# Side-chain substitutions in a minibinder to a DUF4878 domain-containing protein

The target was a DUF4878 domain-containing protein from an unclassified Anaerobiospirillum, possibly a single domain of it, and the binder was a helical minibinder of 63 residues.

Target sequence: MMKFIRNTLTAAALALALTACGEPTQQVCATYIEGIYGNDPAKVMSTFNTNDAAPEKVREVHGKLKLILDEGQKEIAKRGGMDSYEIVDEKRAGNEALVTVKVKFKDGSVDEHQVPLVKVKGKWYVTNM

Starting binder sequence: MLEEAKRKVEEYIKEHPEAGPLAQVFFMGKILPAFDLSEEEFKEAVELYGRLHEEAERERARQ

The predicted pose of the binder on its target:
Amino acid sequence: MMKFIRNTLTAAALALALTACGEPTQQVCATYIEGIYGNDPAKVMSTFNTNDAAPEKVREVHGKLKLILDEGQKEIAKRGGMDSYEIVDEKRAGNEALVTVKVKFKDGSVDEHQVPLVKVKGKWYVTNM
Amino acid sequence: MLEEAKRKVEEYIKEHPEAGPLAQVFFMGKILPAFDLSEEEFKEAVELYGRLHEEAERERARQ
């Protein structure tokens, strides 16, 4: 009997593993989505290009990002939280990419959005902030 | 530039009263920073966003 009820946690892990396959743009986008829905400003921040930013500017952006994510959690909570997400399309043009993400919430609603990325010195970053 | 940012928040909510979480994060993360706000001013604009978004949801529910 216990063998039949042990799978409750694997669906979320499998969705993340299956949707975050080898493409760098999709891996960066997955980190960004997981940071937003996990209310993790540091994870979201890790997808931005801060290489040339002064430490004080980085702290300022981090503080503002926390405020944005705290507000966004209200809408996420109203929808019951994220059930799964899927990268459904990617368009590339040189050093620019646009990744389309579809998010399914536990209340059955769906949100779809395009995440713009830029490649700088061989690495991909979200151009959101 | 806080008053300009507040007007932009009002405008965005009128145009996108049904915005989902990703669109909300995009607006607050990409559009709102253009107004060069301090952290306190930014917090005020984000709080205004939250209040107006809830008002817009209640208005839609009544109609």
């Amino acid at each position: 009997m216990m063998k039949f009820i042990r799978n409750t946690l694997t669906a979320a892990a499998l969705a993340l593993a299956l949707t975050a396959c080898g493409e760098p743009t999709q891996q960066v986008c997955a980190t960004y989505i997981e940071g937003i829905y996990g209310n993790d400003p540091a994870k979201v921040m890790s997808t931005f290009n801060t290489n040339d930013a002064a430490p004080e500017k980085v702290r300022e952006v981090h503080g503002k990002l926390k405020l944005i994510l705290d507000e966004g959690q209200k809408e996420i909570a109203k929808r019951g939280g994220m059930d799964s997400y899927e990268i459904v399309d990617e368009k590339r043009a040189g050093n620019e990419a646009l990744v389309t993400v579809k998010v399914k919430f536990k209340d059955g609603s769906v949100d779809e959005h395009q995440v713009p990325l830029v490649k700088v010195k061989g690495k991909w970053y979200v151009t959101n902030m | 530039m806080l008053e300009e940012a507040k007007r932009k928040v009002e405008e965005y909510i009128k145009e996108h009263p049904e915005a989902g979480p990703l669109a909300q994060v995009f607006f607050m993360g990409k559009i709102l920073p253009a107004f060069d706000l301090s952290e306190e001013e930014f917090k005020e604009a984000v709080e205004l966003y939250g209040r107006l978004h809830e008002e817009a949801e209640r208005e839609r529910a009544r109609q």

The site on the target comprised a helical stretch from Glu60 to Arg79, nearby helical residues such as Ile36 and Tyr37, strand residues including Phe105 and His113, and loops bearing Phe48 and Asn128. The binder's second helix lay against largely nonpolar side chains, while its third ran alongside the target from Lys64 to Lys78. All structures and binding effects described here came from computation rather than experiment. Each candidate carried one substitution in the current lead, the best design to that point, and was compared with it.

## F26M

The first candidate, F26M, replaced a binder phenylalanine that rested against target His113. It ranked about level with the starting design, which remained the lead. The methionine leaned on target Pro116 instead, suggesting that one nonpolar contact could stand in for another here.

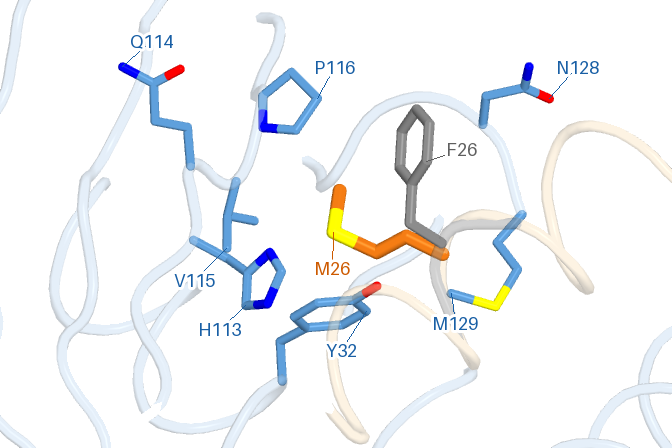
Close-up of F26M near target His113 and Pro116, with the old side chain gray, the new one orange and target residues blue. Dashes in these pictures mark polar contacts in a single prediction; the description keeps to bonds found in a majority of the models.

## P33Y

Binder Pro33, in the second helix, had no consistent contact with the target. With P33Y, predicted affinity increased, and the candidate became the current lead. The tyrosine only grazed target Asn128, but binder Leu32 now met target Lys64, and binder Val25 reached target Leu69. Since proline lacks the amide hydrogen needed for helical hydrogen bonding, its removal may have let the helix settle better.

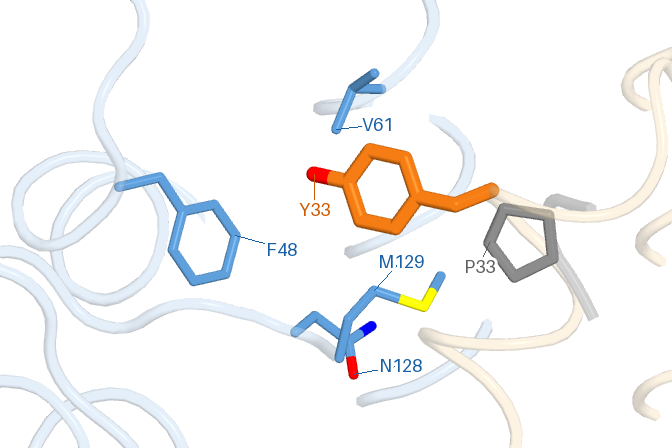
P33Y with target Phe48, Val61, Asn128 and Met129.

## H53K

In the third helix, H53K replaced a histidine that hydrogen-bonded to target Glu75. This candidate ranked higher and was carried forward. The lysine lay near the like charge of target Arg79, which could not explain the gain, although a positive charge might have suited the neighborhood of Glu75. Elsewhere, binder Gln24 gained a hydrogen bond to the backbone of target Ile68, and binder Leu22 traded target Ile33 for Val101.

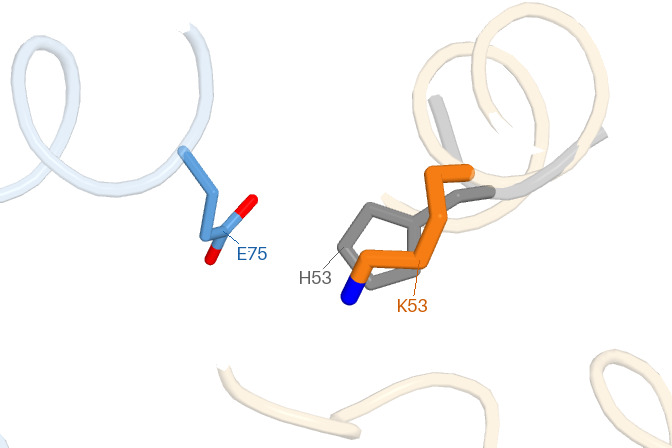
H53K beside target Glu75.

## G50A

G50A added a methyl group where binder Gly50 had just brushed target Glu71. Predicted affinity decreased, so the glycine stayed. The alanine pressed against Glu71, and binder Gln24 lost its hydrogen bond. Alanine usually stabilizes a helix, but here the chains may have been too close to accommodate it.

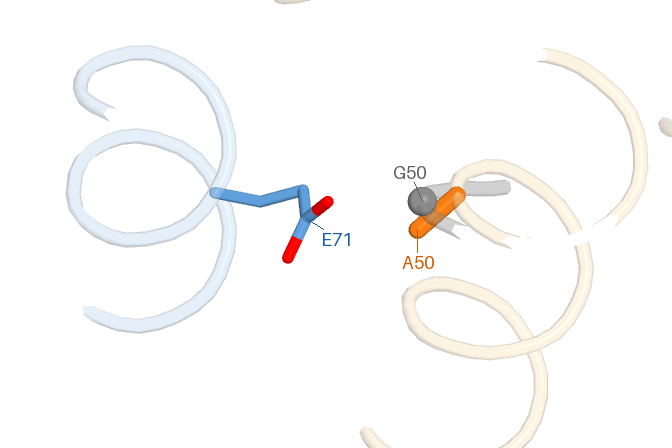
G50A beside target Glu71.

## L22N

Binder Leu22 nestled among target Tyr37, Val101 and His113 before the L22N substitution. The candidate ranked lower and was set aside. Asparagine hydrogen-bonded to Tyr37 and, through its backbone, to target Asp111, but no longer reached Val101. Those bonds probably did not repay the cost of placing a polar amide in a largely hydrophobic pocket.

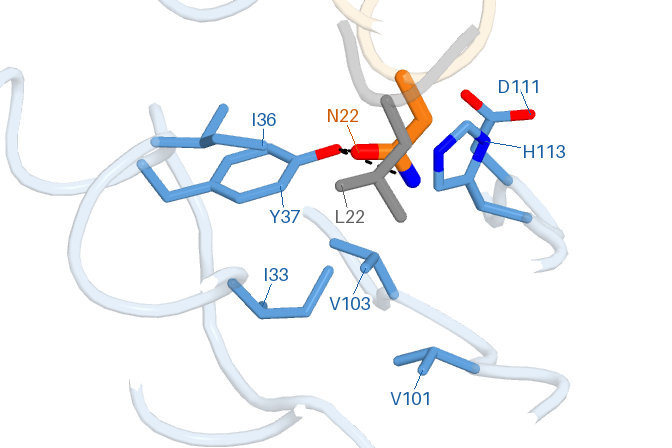
L22N among target Ile33, Tyr37, Val101, Asp111 and His113.

## M28I

M28I exchanged a binder methionine lying against target Ile68 for a β-branched residue. Predicted affinity decreased sharply, and the lead was unchanged. Isoleucine still touched Ile68, but the hydrogen bonds from binder Gln24 to that residue and from the binder's Gly29 backbone to target Asn128 disappeared. Bulk close to the backbone may have shifted the helix where flexible methionine had fitted.

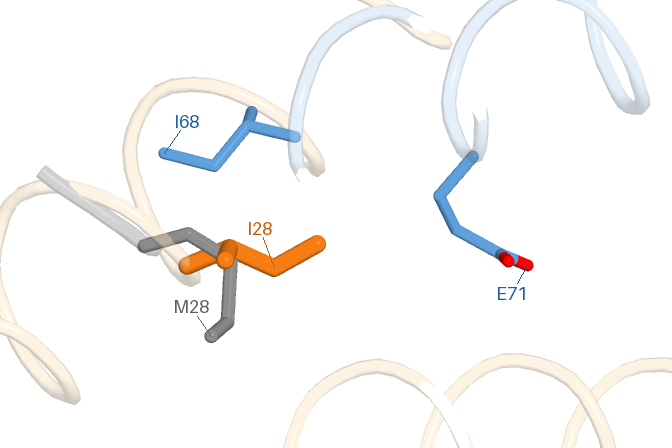
M28I with target Ile68 and Glu71.

## P21G

The ring of binder Pro21 sat against target Tyr37, Glu75, Ile76 and Phe105, and P21G removed it. This candidate ranked far lower and was discarded. Glycine kept only a faint contact with Tyr37. The proline had probably both filled a recess and stiffened the beginning of the second helix.

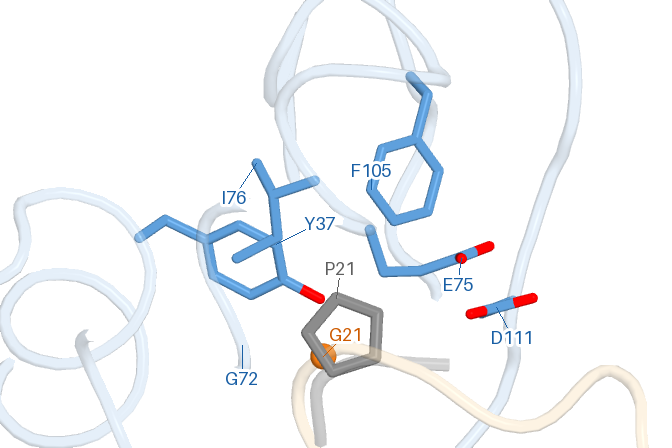
P21G with target Tyr37, Glu75, Ile76 and Phe105.

## L32M

Binder Leu32, which lay along target Lys64, was changed by L32M. An increase in predicted affinity made this the current lead. Methionine retained Lys64 and extended to target Val61, so its longer, unbranched chain seemed to cover more nonpolar surface. The gain came despite binder Asp36 approaching the like charge of target Glu60.

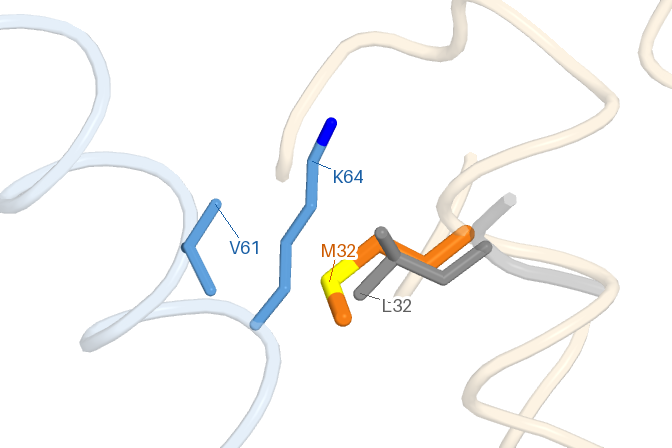
L32M with target Val61 and Lys64.

## E54M

E54M replaced a third-helix glutamate that had only slight contact with target Lys78. The ranking hardly moved, and the substitution was not kept. Methionine found no lasting partner, consistent with a position at the margin of the interface.

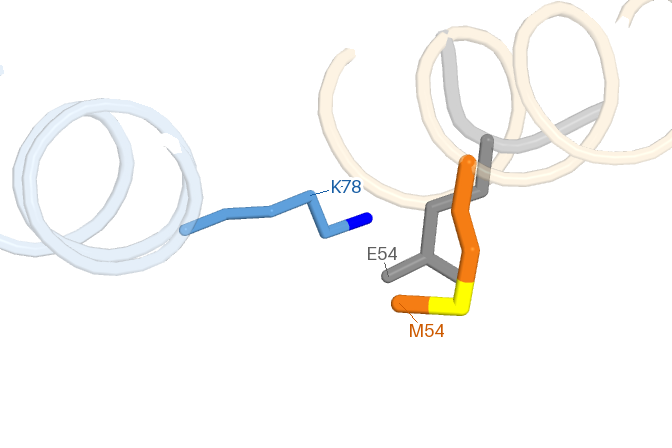
E54M near target Lys78.

## Q24F

With Q24F, an aromatic ring took the place of the binder glutamine that hydrogen-bonded to the backbone of target Ile68. Predicted affinity was essentially unchanged, and the lead retained glutamine. The phenylalanine lay across target Ile68, Glu71 and Gly72, which perhaps offset the lost bond. Losing that bond was therefore unlikely to be the whole explanation for the earlier declines.

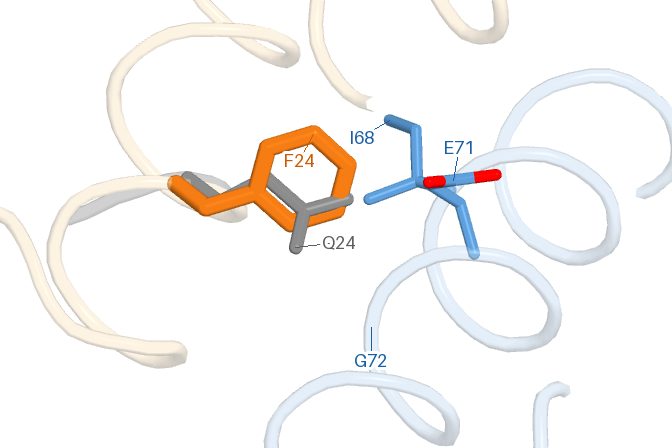
Q24F with target Ile68, Glu71 and Gly72.

## E39D

Binder Glu39 skimmed target Gly63, Lys64 and Leu67 from the third helix, and E39D shortened it while preserving its charge. The candidate ranked alongside the lead without displacing it. Aspartate made similarly light contact with target Glu60, Lys64 and Leu67, so side-chain length appeared to matter little.

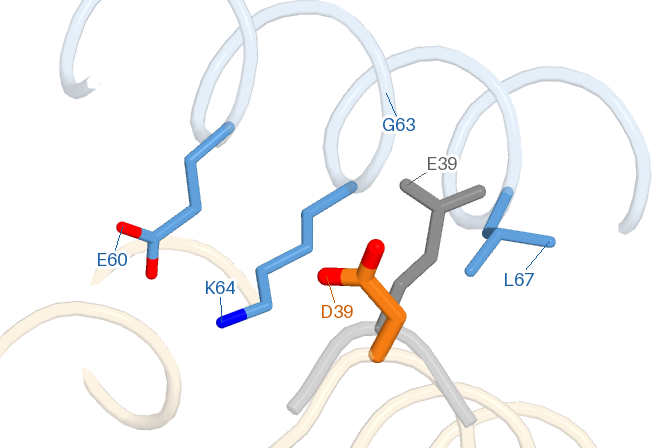
E39D with target Glu60, Gly63, Lys64 and Leu67.

## E57I

E57I removed a binder glutamate that formed a salt bridge with target Lys78 but also lay near target Glu75. Predicted affinity held about steady, and the glutamate was kept. Isoleucine did not reliably touch the target. The attraction and repulsion may have roughly cancelled, leaving little to lose.

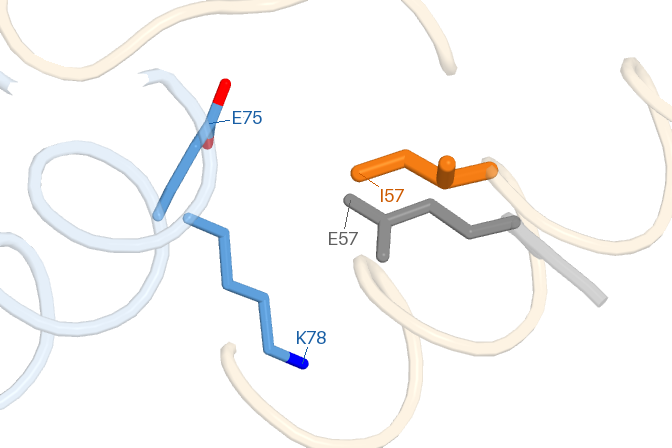
E57I with target Glu75 and Lys78.

## P21G in the Met32 background

P21G was next made in the lead carrying Met32, where binder Pro21 contacted target Tyr37, Ile76 and Phe105. It again ranked far lower and was dropped. Glycine merely brushed target Glu75 and Asp111, supporting the inference that this position needed the ring's packing or rigidity.

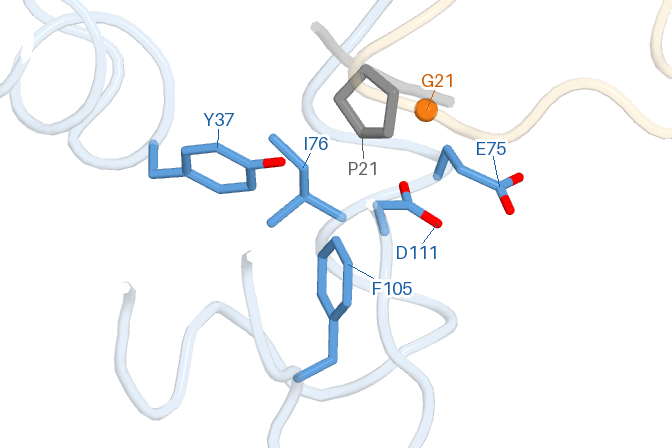
P21G with target Tyr37, Glu75, Ile76, Phe105 and Asp111.

## V46W

Binder Val46 fitted against target Leu67, Ile68 and Glu71, and V46W greatly enlarged it. A steep decrease in predicted affinity left the lead in place. Tryptophan retained only Glu71, while binder Lys43 lost target Leu67 and binder Pro21 lost target Tyr37. The indole was probably too large and pushed the helices apart.

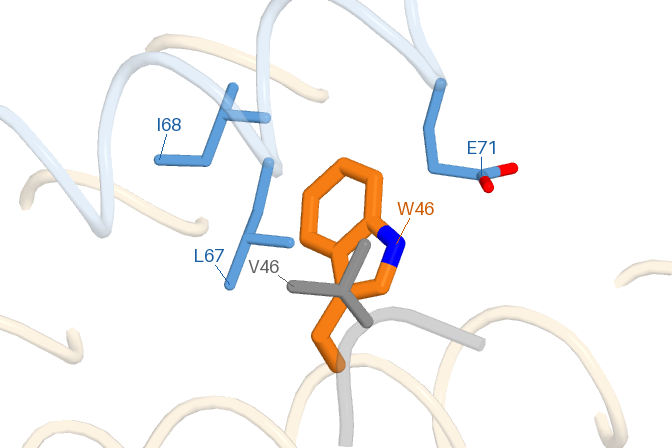
V46W with target Leu67, Ile68 and Glu71.

## G29T

G29T gave a side chain to binder Gly29, which had been in marginal contact with target Ile68 and Asn128. The candidate ranked higher and took over as the current lead. Threonine settled against target Phe48 and Asn128, and binder Val25, Lys30 and Met32 gained contact with target Leu69, Asn128 and Leu65, respectively. Unlike Gly50, this glycine had apparently left room for a small side chain.

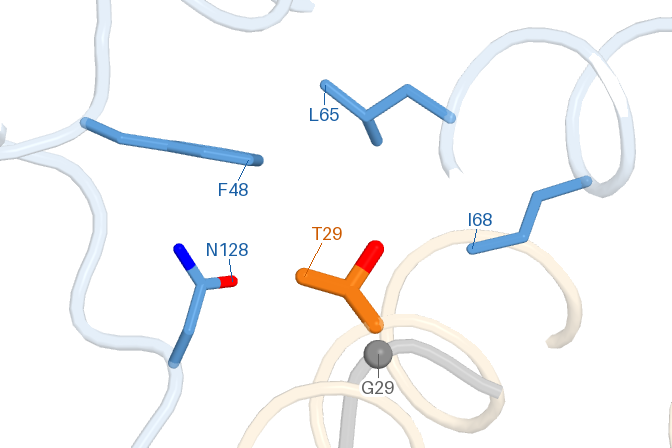
G29T with target Phe48, Leu65, Ile68 and Asn128.

## P21H

P21H introduced an imidazole where binder Pro21 touched target Glu75, Ile76 and Phe105. Predicted affinity decreased, and proline was retained. Histidine contacted target Tyr37, Gly72 and Ile76, with a backbone hydrogen bond to Asp111, but missed Phe105, and neighboring binder Leu22 lost target Val101. Together with the glycine results, this suggested that proline's compact, constrained shape mattered more than bulk alone.

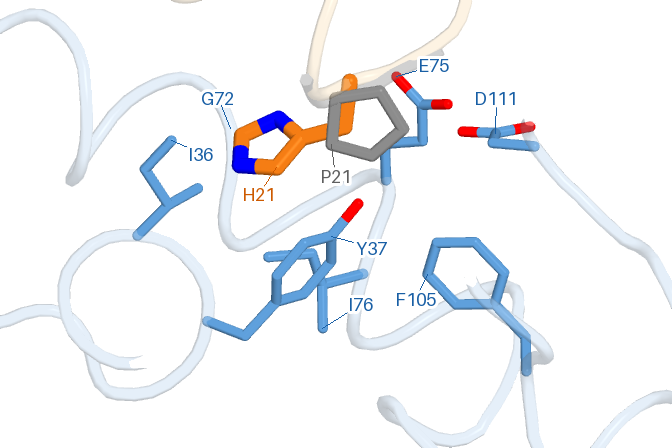
P21H with target Tyr37, Gly72, Ile76, Phe105 and Asp111.

## The resulting design

The best design combined P33Y, H53K, L32M and G29T, and ranked far higher than the starting binder.

Final binder sequence: MLEEAKRKVEEYIKEHPEAGPLAQVFFMTKIMYAFDLSEEEFKEAVELYGRLKEEAERERARQ

Its interface was predicted with confidence. In this model, binder Tyr33 rested against target Phe48, Val61 and Asn128, and binder Lys53 formed a salt bridge with target Glu75, interactions that were not evident when those substitutions were first made.

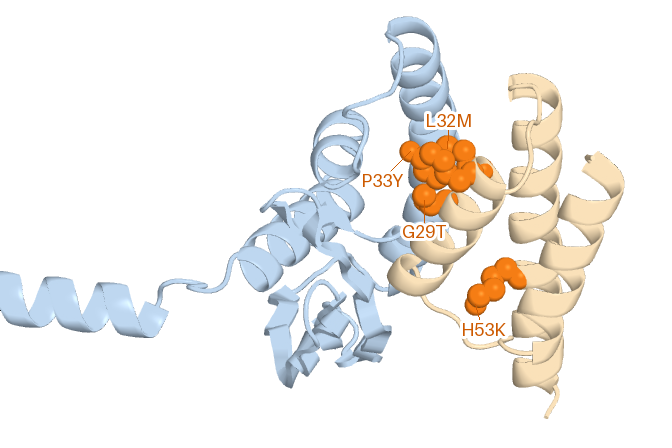
The final complex, with the target pale blue, the binder pale orange and side chains differing from the start shown as orange spheres.

## What the predictions favored

The predictions favored a closely fitted, mostly nonpolar face on the binder's second helix. They preferred proline at binder position 21, against target Ile76 and Phe105, and leucine at 22, among target Tyr37, Val101 and His113. Flexible methionine suited position 28, against target Ile68, and position 32, against target Val61, Lys64 and Leu65. A small threonine at 29 and a tyrosine at 33 covered the target's Phe48 and Asn128. Binder Val25 and Phe42 also contacted target Ile68 but were never varied.

Along the binder's third helix, the models favored a compact valine at 46, glycine at 50 and lysine at 53, opposite target Leu67, Glu71 and Glu75. Binder positions 24, 26, 39, 54 and 57 tolerated the substitutions tried without gaining from them. The changes to avoid, on this computed evidence, were replacing Pro21, making position 22 polar, introducing β-branching at 28 and adding bulk at 46 or 50.